Researcher: The target is the S23 ribosomal protein from Bacteroidota: MKRFEDLEVYQKAFEFSIKIYKITSSKIFDSNIKNQIQRAVLSIPLNIAEGFELQSNKQFVKFLYISKGSSGEVRSLLRICERLEYLESKNVQELIIESENISKQLSKFINYLKRSEIY

The starting nanobody, numbered sequentially along its chain, is: QVQLVESGGGLVQAGGSLRLSCAASGRTSDIDGMGWFRQAQGKEREFVATIYWWKSRTYYTNSVKGRFTISRDDATNTVYLQMNSLKPEDTAIYYCAAKDFVPYVGDFGESDYDYWGQGTQVTVSS

Modelled complex:
């Protein structure tokens, strides 16, 4: 009945990943930085999906923490991209806000799962 | 703590319109959606409409579809219910309600609201 595609945080992470791919593919020539940010951002929705499919709230929380770590990695790489002038500061700030919103929602979901009777 | 304050109720003739407002204050970052319920004299409180923050998804009870529209203003933490083509059976006290965290997009439904307003009276004369 419920699927990971129905999770708000998955939908946000999915859309954020597409956005990051489009921006970095068109604007970043440095293949090392491009590949690292793309790998990190893709890890966010993929770990949500993987954790969900394990059908264990404790295992799900472990994977949600991995996703949260990856959102921080994306944020760090975005700041590096700003300093190297690969991306405009206005665009970086908007992306950082989006990354922080995803991180906050992951934390809310983790707390929700930890308070569940079946945790 | 979230406080909800309704306004915009009143007396209106059948076929008329009213716009209800619900202002949220306090720890509003804790809520994922808001909705409206109503209670006619001598009846159970019933669901009217809800709006979920993610992609502004909306849901209406069948009796108000096409006549009522729920909307949100993020800048003022206010949700509105535009009520058109009002009927005497729409007469009720209208309550604003808010949901805490809702992990699934489809779970913005009719139950398990965490915060409630005091209500505003809507009276539709024939």

Modeller: The structures here are computed, so every effect on binding is a prediction rather than a measurement.

Researcher: Is predicted binding lower or higher after changing the binder's tyrosine 52 to leucine?

Modeller: Much higher, and this becomes the working design. In CDR2, Tyr52 makes no steady target contact, while Leu52 grazes the target's Glu8. The binder's Val102 also settles against Glu8, and its Asp32 gains a hydrogen bond to the target's Gln105. The smaller side chain may let neighbouring loops seat better.

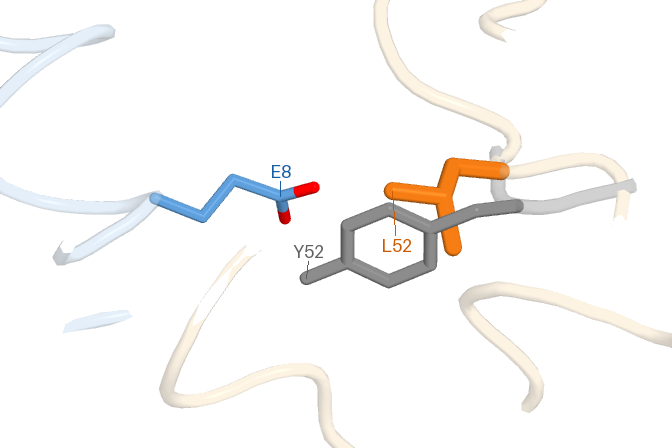
Tyrosine 52 to leucine near Glu8, with the old side chain gray, the new one orange and target residues blue. In every panel, a dashed line is a polar contact in that particular model; only those that persist from model to model count as bonds in the text.

Researcher: Is tyrosine 104 to leucine favourable or unfavourable?

Modeller: Strongly unfavourable in the prediction. Tyr104, in CDR3, rests against the target's Lys2, Asp6, Leu7 and Phe52. With leucine, no dependable bound arrangement emerges, which suggests that hydrophobicity alone cannot replace the broad ring.

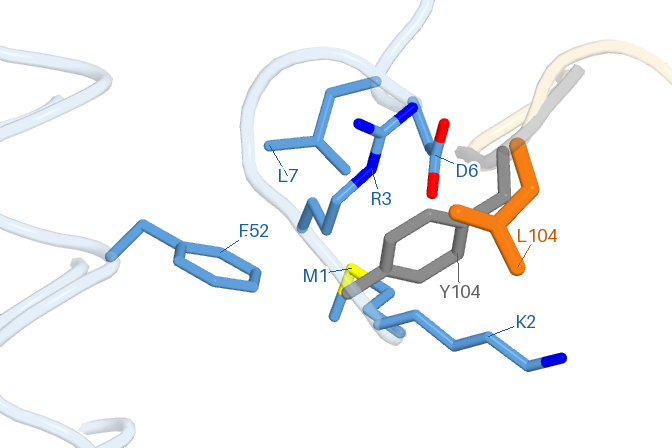
Tyrosine 104 to leucine, with target residues including Lys2, Asp6, Leu7 and Phe52.

Researcher: Does aspartate 107 to leucine strengthen binding?

Modeller: No, predicted binding gets weaker. Asp107 in CDR3 forms a salt bridge with the target's Lys2, which leucine only brushes. The binder's Phe101 gains contact with the target's Gln105, but its Asp32 ends up near the like-charged Glu8. Losing the charge pair probably contributes.

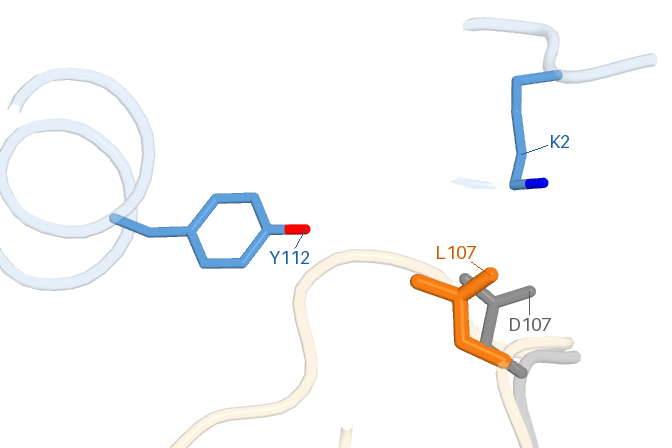
Aspartate 107 to leucine, with the target's Lys2 and Tyr112.

Researcher: Could leucine 52 to arginine cost the binder some grip?

Modeller: Yes, the modelled grip loosens. Arginine forms a salt bridge with the target's Glu8, and the binder's Phe101 reaches Gln105, but the Asp32 and Val102 contacts that came with leucine disappear. Like tyrosine, arginine may be too large here, so Leu52 stays.

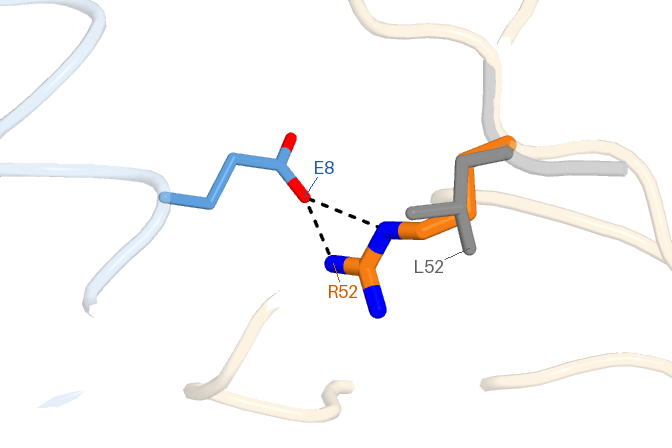
Leucine 52 to arginine, beside the target's Glu8.

Researcher: How does aspartate 30 to threonine change binding?

Modeller: It leaves predicted binding about as is, and the working design keeps aspartate. This CDR1 residue hydrogen-bonds to the target's Lys108 through the backbone, which threonine does equally.

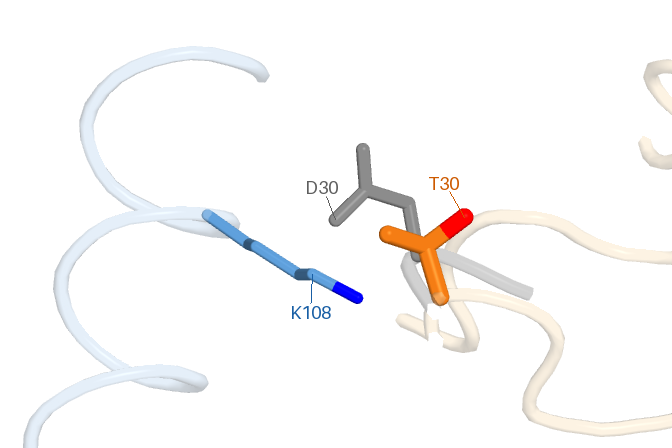
Aspartate 30 to threonine, beside the target's Lys108.

Researcher: Does aspartate 32 to leucine reduce affinity?

Modeller: Yes, computed affinity decreases. Asp32 in CDR1 makes a salt bridge with the target's Lys108 and a hydrogen bond to Gln105. Leucine can supply neither and only skims Gln105. The binder's Asp30 also loses its bond to Lys108, and Pro103 leaves the target's Tyr112. This polar patch seems to need a polar partner.

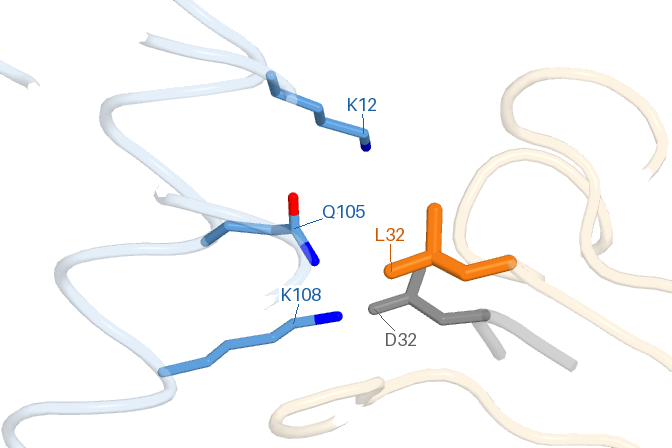
Aspartate 32 to leucine, with the target's Lys12, Gln105 and Lys108.

Researcher: Is binding lower or higher after aspartate 30 to tryptophan?

Modeller: It is predicted to be lower. The backbone bond to the target's Lys108 survives, so the contacts don't explain the drop. The bulky ring may be awkward to accommodate.

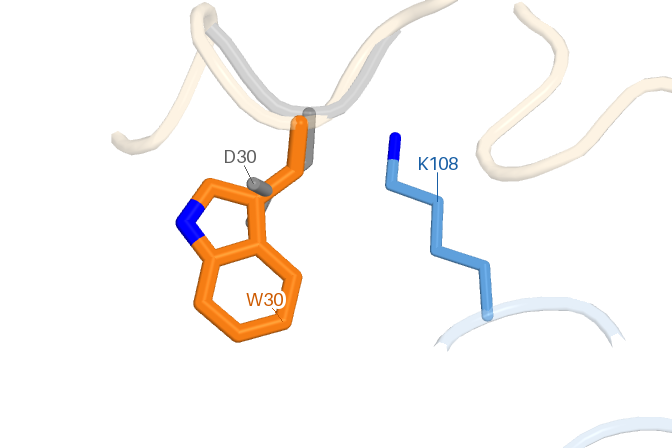
Aspartate 30 to tryptophan, beside the target's Lys108.

Researcher: Is tryptophan 54 to tyrosine favourable for binding?

Modeller: It is computed to be unfavourable. Trp54 in CDR2 lies along a target helix, across Glu8, Gln11, Lys12 and Glu15. Tyrosine no longer reaches Glu15, and the binder's Lys55 loses its salt bridge to that residue. The larger ring probably covers the helix better and helps position its neighbour.

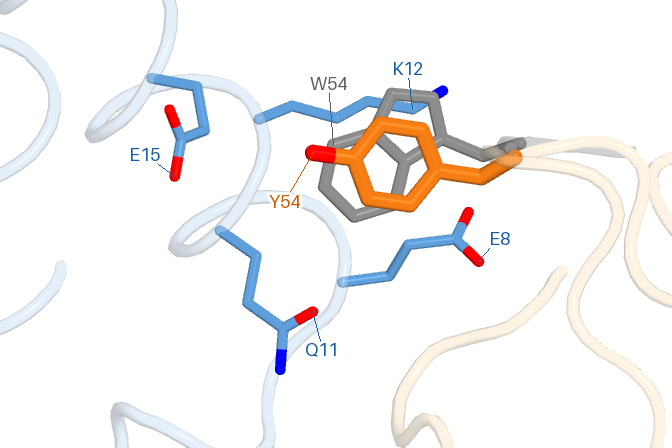
Tryptophan 54 to tyrosine, with the target's Glu8, Gln11, Lys12 and Glu15.

Researcher: Does tyrosine 104 to aspartate strengthen binding?

Modeller: No, modelled binding gets far weaker, again without a trustworthy bound structure. Aspartate is presumably too short and polar to cover the target's Leu7 and Phe52, and it would bring negative charge near Asp6.

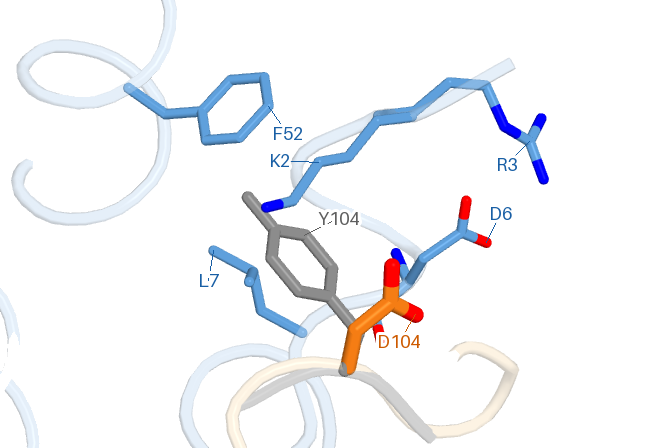
Tyrosine 104 to aspartate, with the target's Lys2, Arg3, Asp6, Leu7 and Phe52.

Researcher: Could proline 103 to leucine cost some grip?

Modeller: No, the predicted grip tightens, and Leu103 joins Leu52 in the working design. In CDR3, proline touches the target's Tyr112 and makes a backbone-to-backbone hydrogen bond with Glu8. Leucine keeps both and extends to Leu7 and Phe109, apparently filling a hydrophobic patch more fully. The target's Gln105 trades its bond with Asp32 for a backbone bond with the binder's Val102, and the binder's Val105 now meets Gln11.

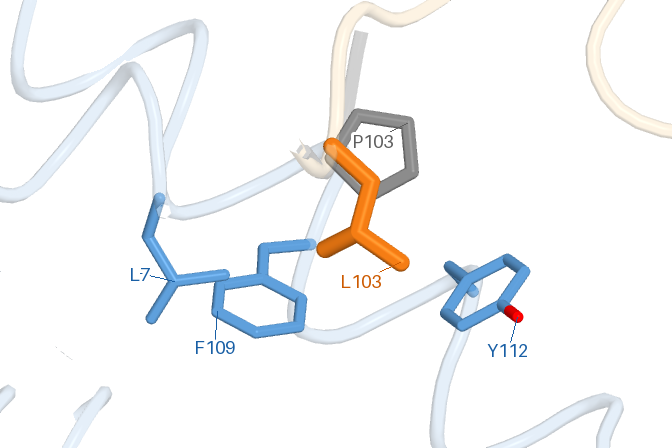
Proline 103 to leucine, with the target's Leu7, Phe109 and Tyr112.

Researcher: What does arginine 57 to threonine do to binding?

Modeller: It leaves computed binding much the same, so it isn't adopted. Arg57 in CDR2 hydrogen-bonds to the target's Gln11, while threonine makes no lasting contact. That bond appears dispensable.

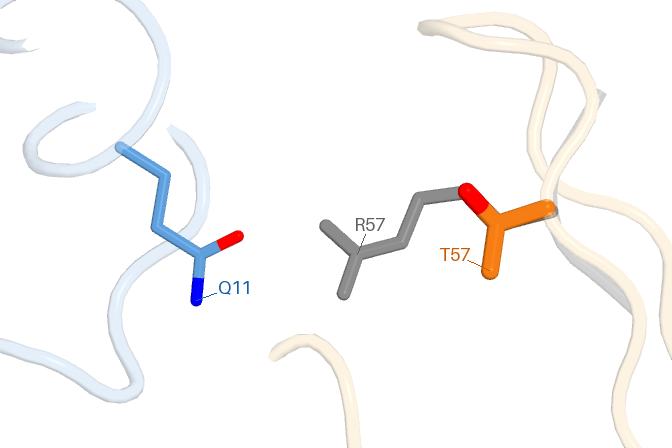
Arginine 57 to threonine, near the target's Gln11.

Researcher: Does valine 105 to methionine reduce affinity?

Modeller: No, predicted affinity seems steady, and valine stays. Both side chains lie against the target's Glu8 and Gln11, and both residues pair backbones with Asp6. Methionine adds packing against Asp6, while the binder's Arg57 loses its bond to Gln11. The extra length brings no evident net gain.

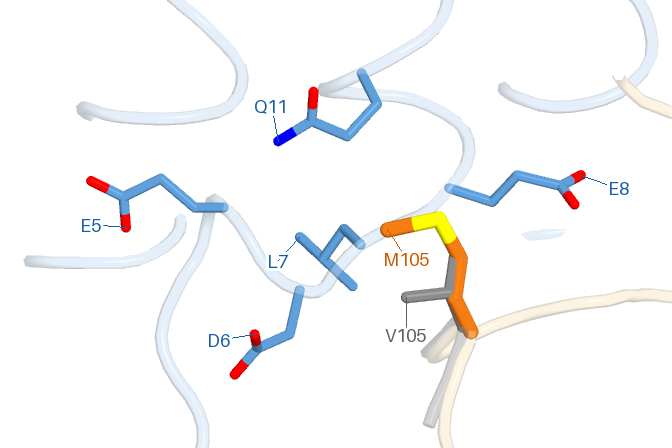
Valine 105 to methionine, with target residues including Asp6, Glu8 and Gln11.

Researcher: Is binding lower or higher after tryptophan 53 to serine?

Modeller: Neither; the prediction is essentially the same, and tryptophan remains. Although it sits beside Trp54 in CDR2, neither residue at 53 touches the target consistently.

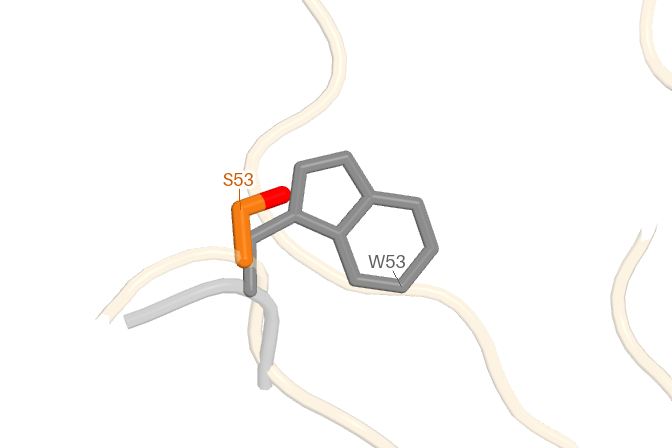
Tryptophan 53 to serine, with no target residue close enough to draw.

Researcher: Is aspartate 30 to serine favourable or unfavourable?

Modeller: It looks neutral in the model and isn't carried forward. The backbone bond to the target's Lys108 persists. Together with threonine and tryptophan, this suggests that small polar residues are interchangeable here, while bulk is less welcome.

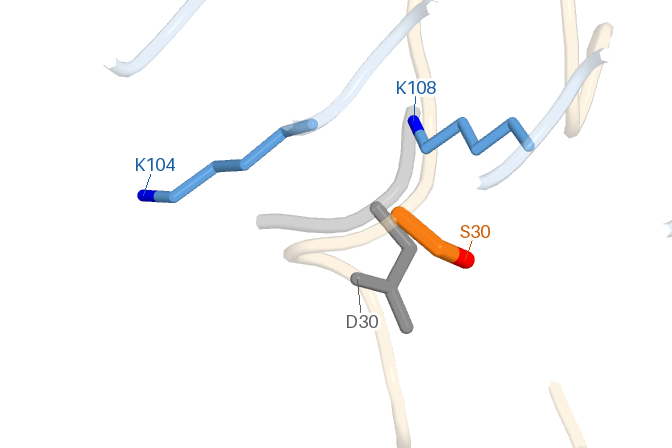
Aspartate 30 to serine, with the target's Lys104 and Lys108.

Researcher: Does phenylalanine 101 to asparagine strengthen binding?

Modeller: No, predicted binding stays about the same, and phenylalanine is kept. Phe101 in CDR3 sits against the target's Lys108, Phe109 and Tyr112, whereas asparagine retains only Lys108. The binder's Leu103 also loses touch with Leu7, and its Val105 with Gln11. The contacts don't explain why these losses cost so little.

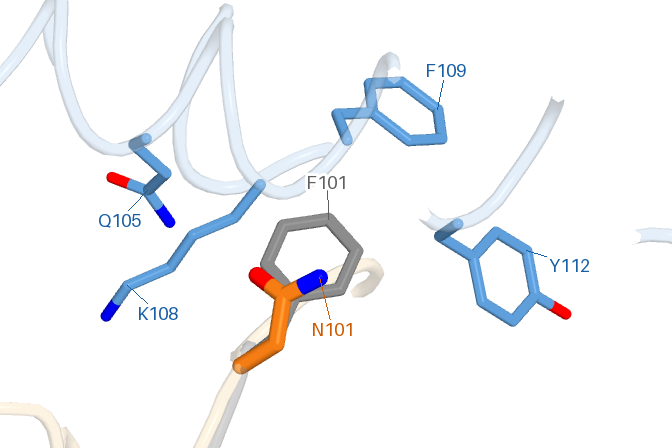
Phenylalanine 101 to asparagine, with the target's Gln105, Lys108, Phe109 and Tyr112.

Researcher: Could aspartate 32 to isoleucine cost some grip?

Modeller: Yes, the grip is expected to loosen. Isoleucine gives up the salt bridge with the target's Lys108 and makes only glancing contact with Gln105. The binder's Asp30 and Asp100 lose backbone bonds to Lys108, though Asp100 now leans on it and bonds to Gln105. Its Arg57 swaps Gln11 for a salt bridge with Glu8. As with leucine, the missing negative charge is the likely cause.

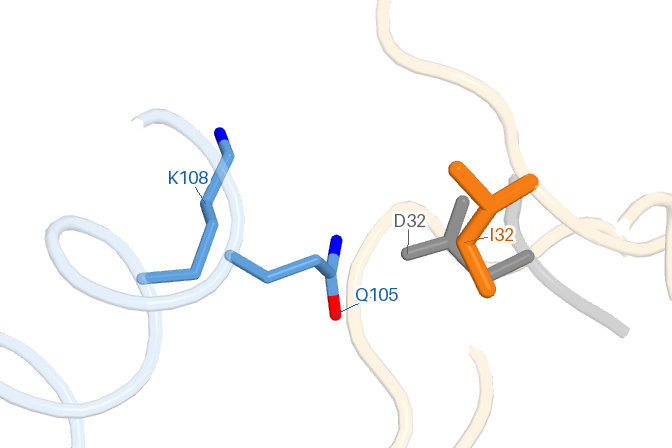
Aspartate 32 to isoleucine, with the target's Gln105 and Lys108.

Researcher: How does tyrosine 104 to glutamate change binding?

Modeller: It sharply erodes predicted binding. Glutamate abandons the ring's packing, touches the target's Met1 and sits close to the like-charged Asp6. The binder's Val105 loses Glu8 and Gln11, while its Leu103 gains Met1 and Arg57 moves from Gln11 to Glu8. Repulsion may contribute, but uncharged leucine also fares badly, which points to the lost ring.

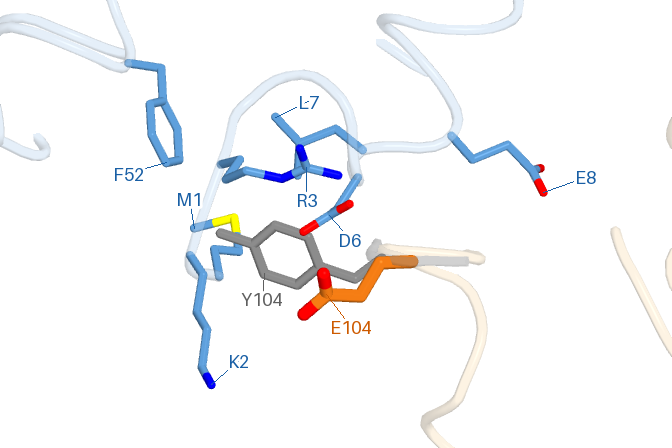
Tyrosine 104 to glutamate, with target residues including Met1, Asp6, Leu7 and Phe52.

Researcher: Which design comes out best overall?

Modeller: The one with tyrosine 52 to leucine and proline 103 to leucine. It is predicted to bind far better than the start, with a confidently modelled interface: QVQLVESGGGLVQAGGSLRLSCAASGRTSDIDGMGWFRQAQGKEREFVATILWWKSRTYYTNSVKGRFTISRDDATNTVYLQMNSLKPEDTAIYYCAAKDFVLYVGDFGESDYDYWGQGTQVTVSS

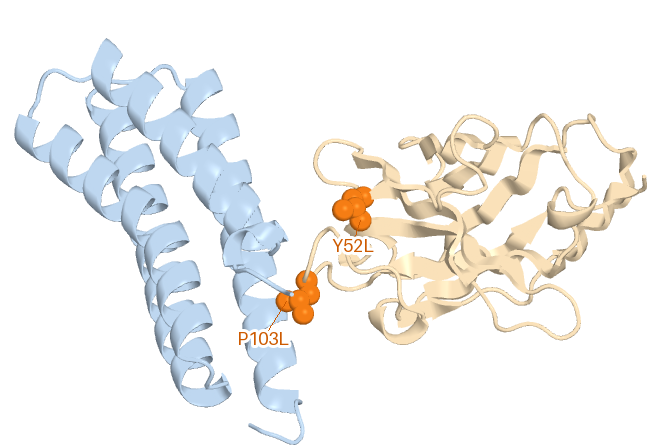
The final complex, with the target pale blue, the binder pale orange and the changed side chains as orange spheres.

Researcher: What does this target want from a binder?

Modeller: The predictions favour a CDR3 with tyrosine at 104 against the target's Lys2, Asp6, Leu7 and Phe52, and leucine at 103 against Leu7, Phe109 and Tyr112. The backbones of binder residues 103 and 105 pair with Glu8 and Asp6. In CDR2, they favour tryptophan at 54 along the helix, Lys55 beside it facing Glu15, and a moderately sized leucine at 52. Aspartates at 32 and 107 suit the target's Lys108 and Lys2.

They disfavour leucine or acids at 104, hydrophobic replacements for those aspartates, a smaller ring at 54, and bulk at 30 or 52, even when it adds a salt bridge. Binder positions 53, 57, 101 and 105 tolerate the substitutions tried, as does 30 if it stays small and polar.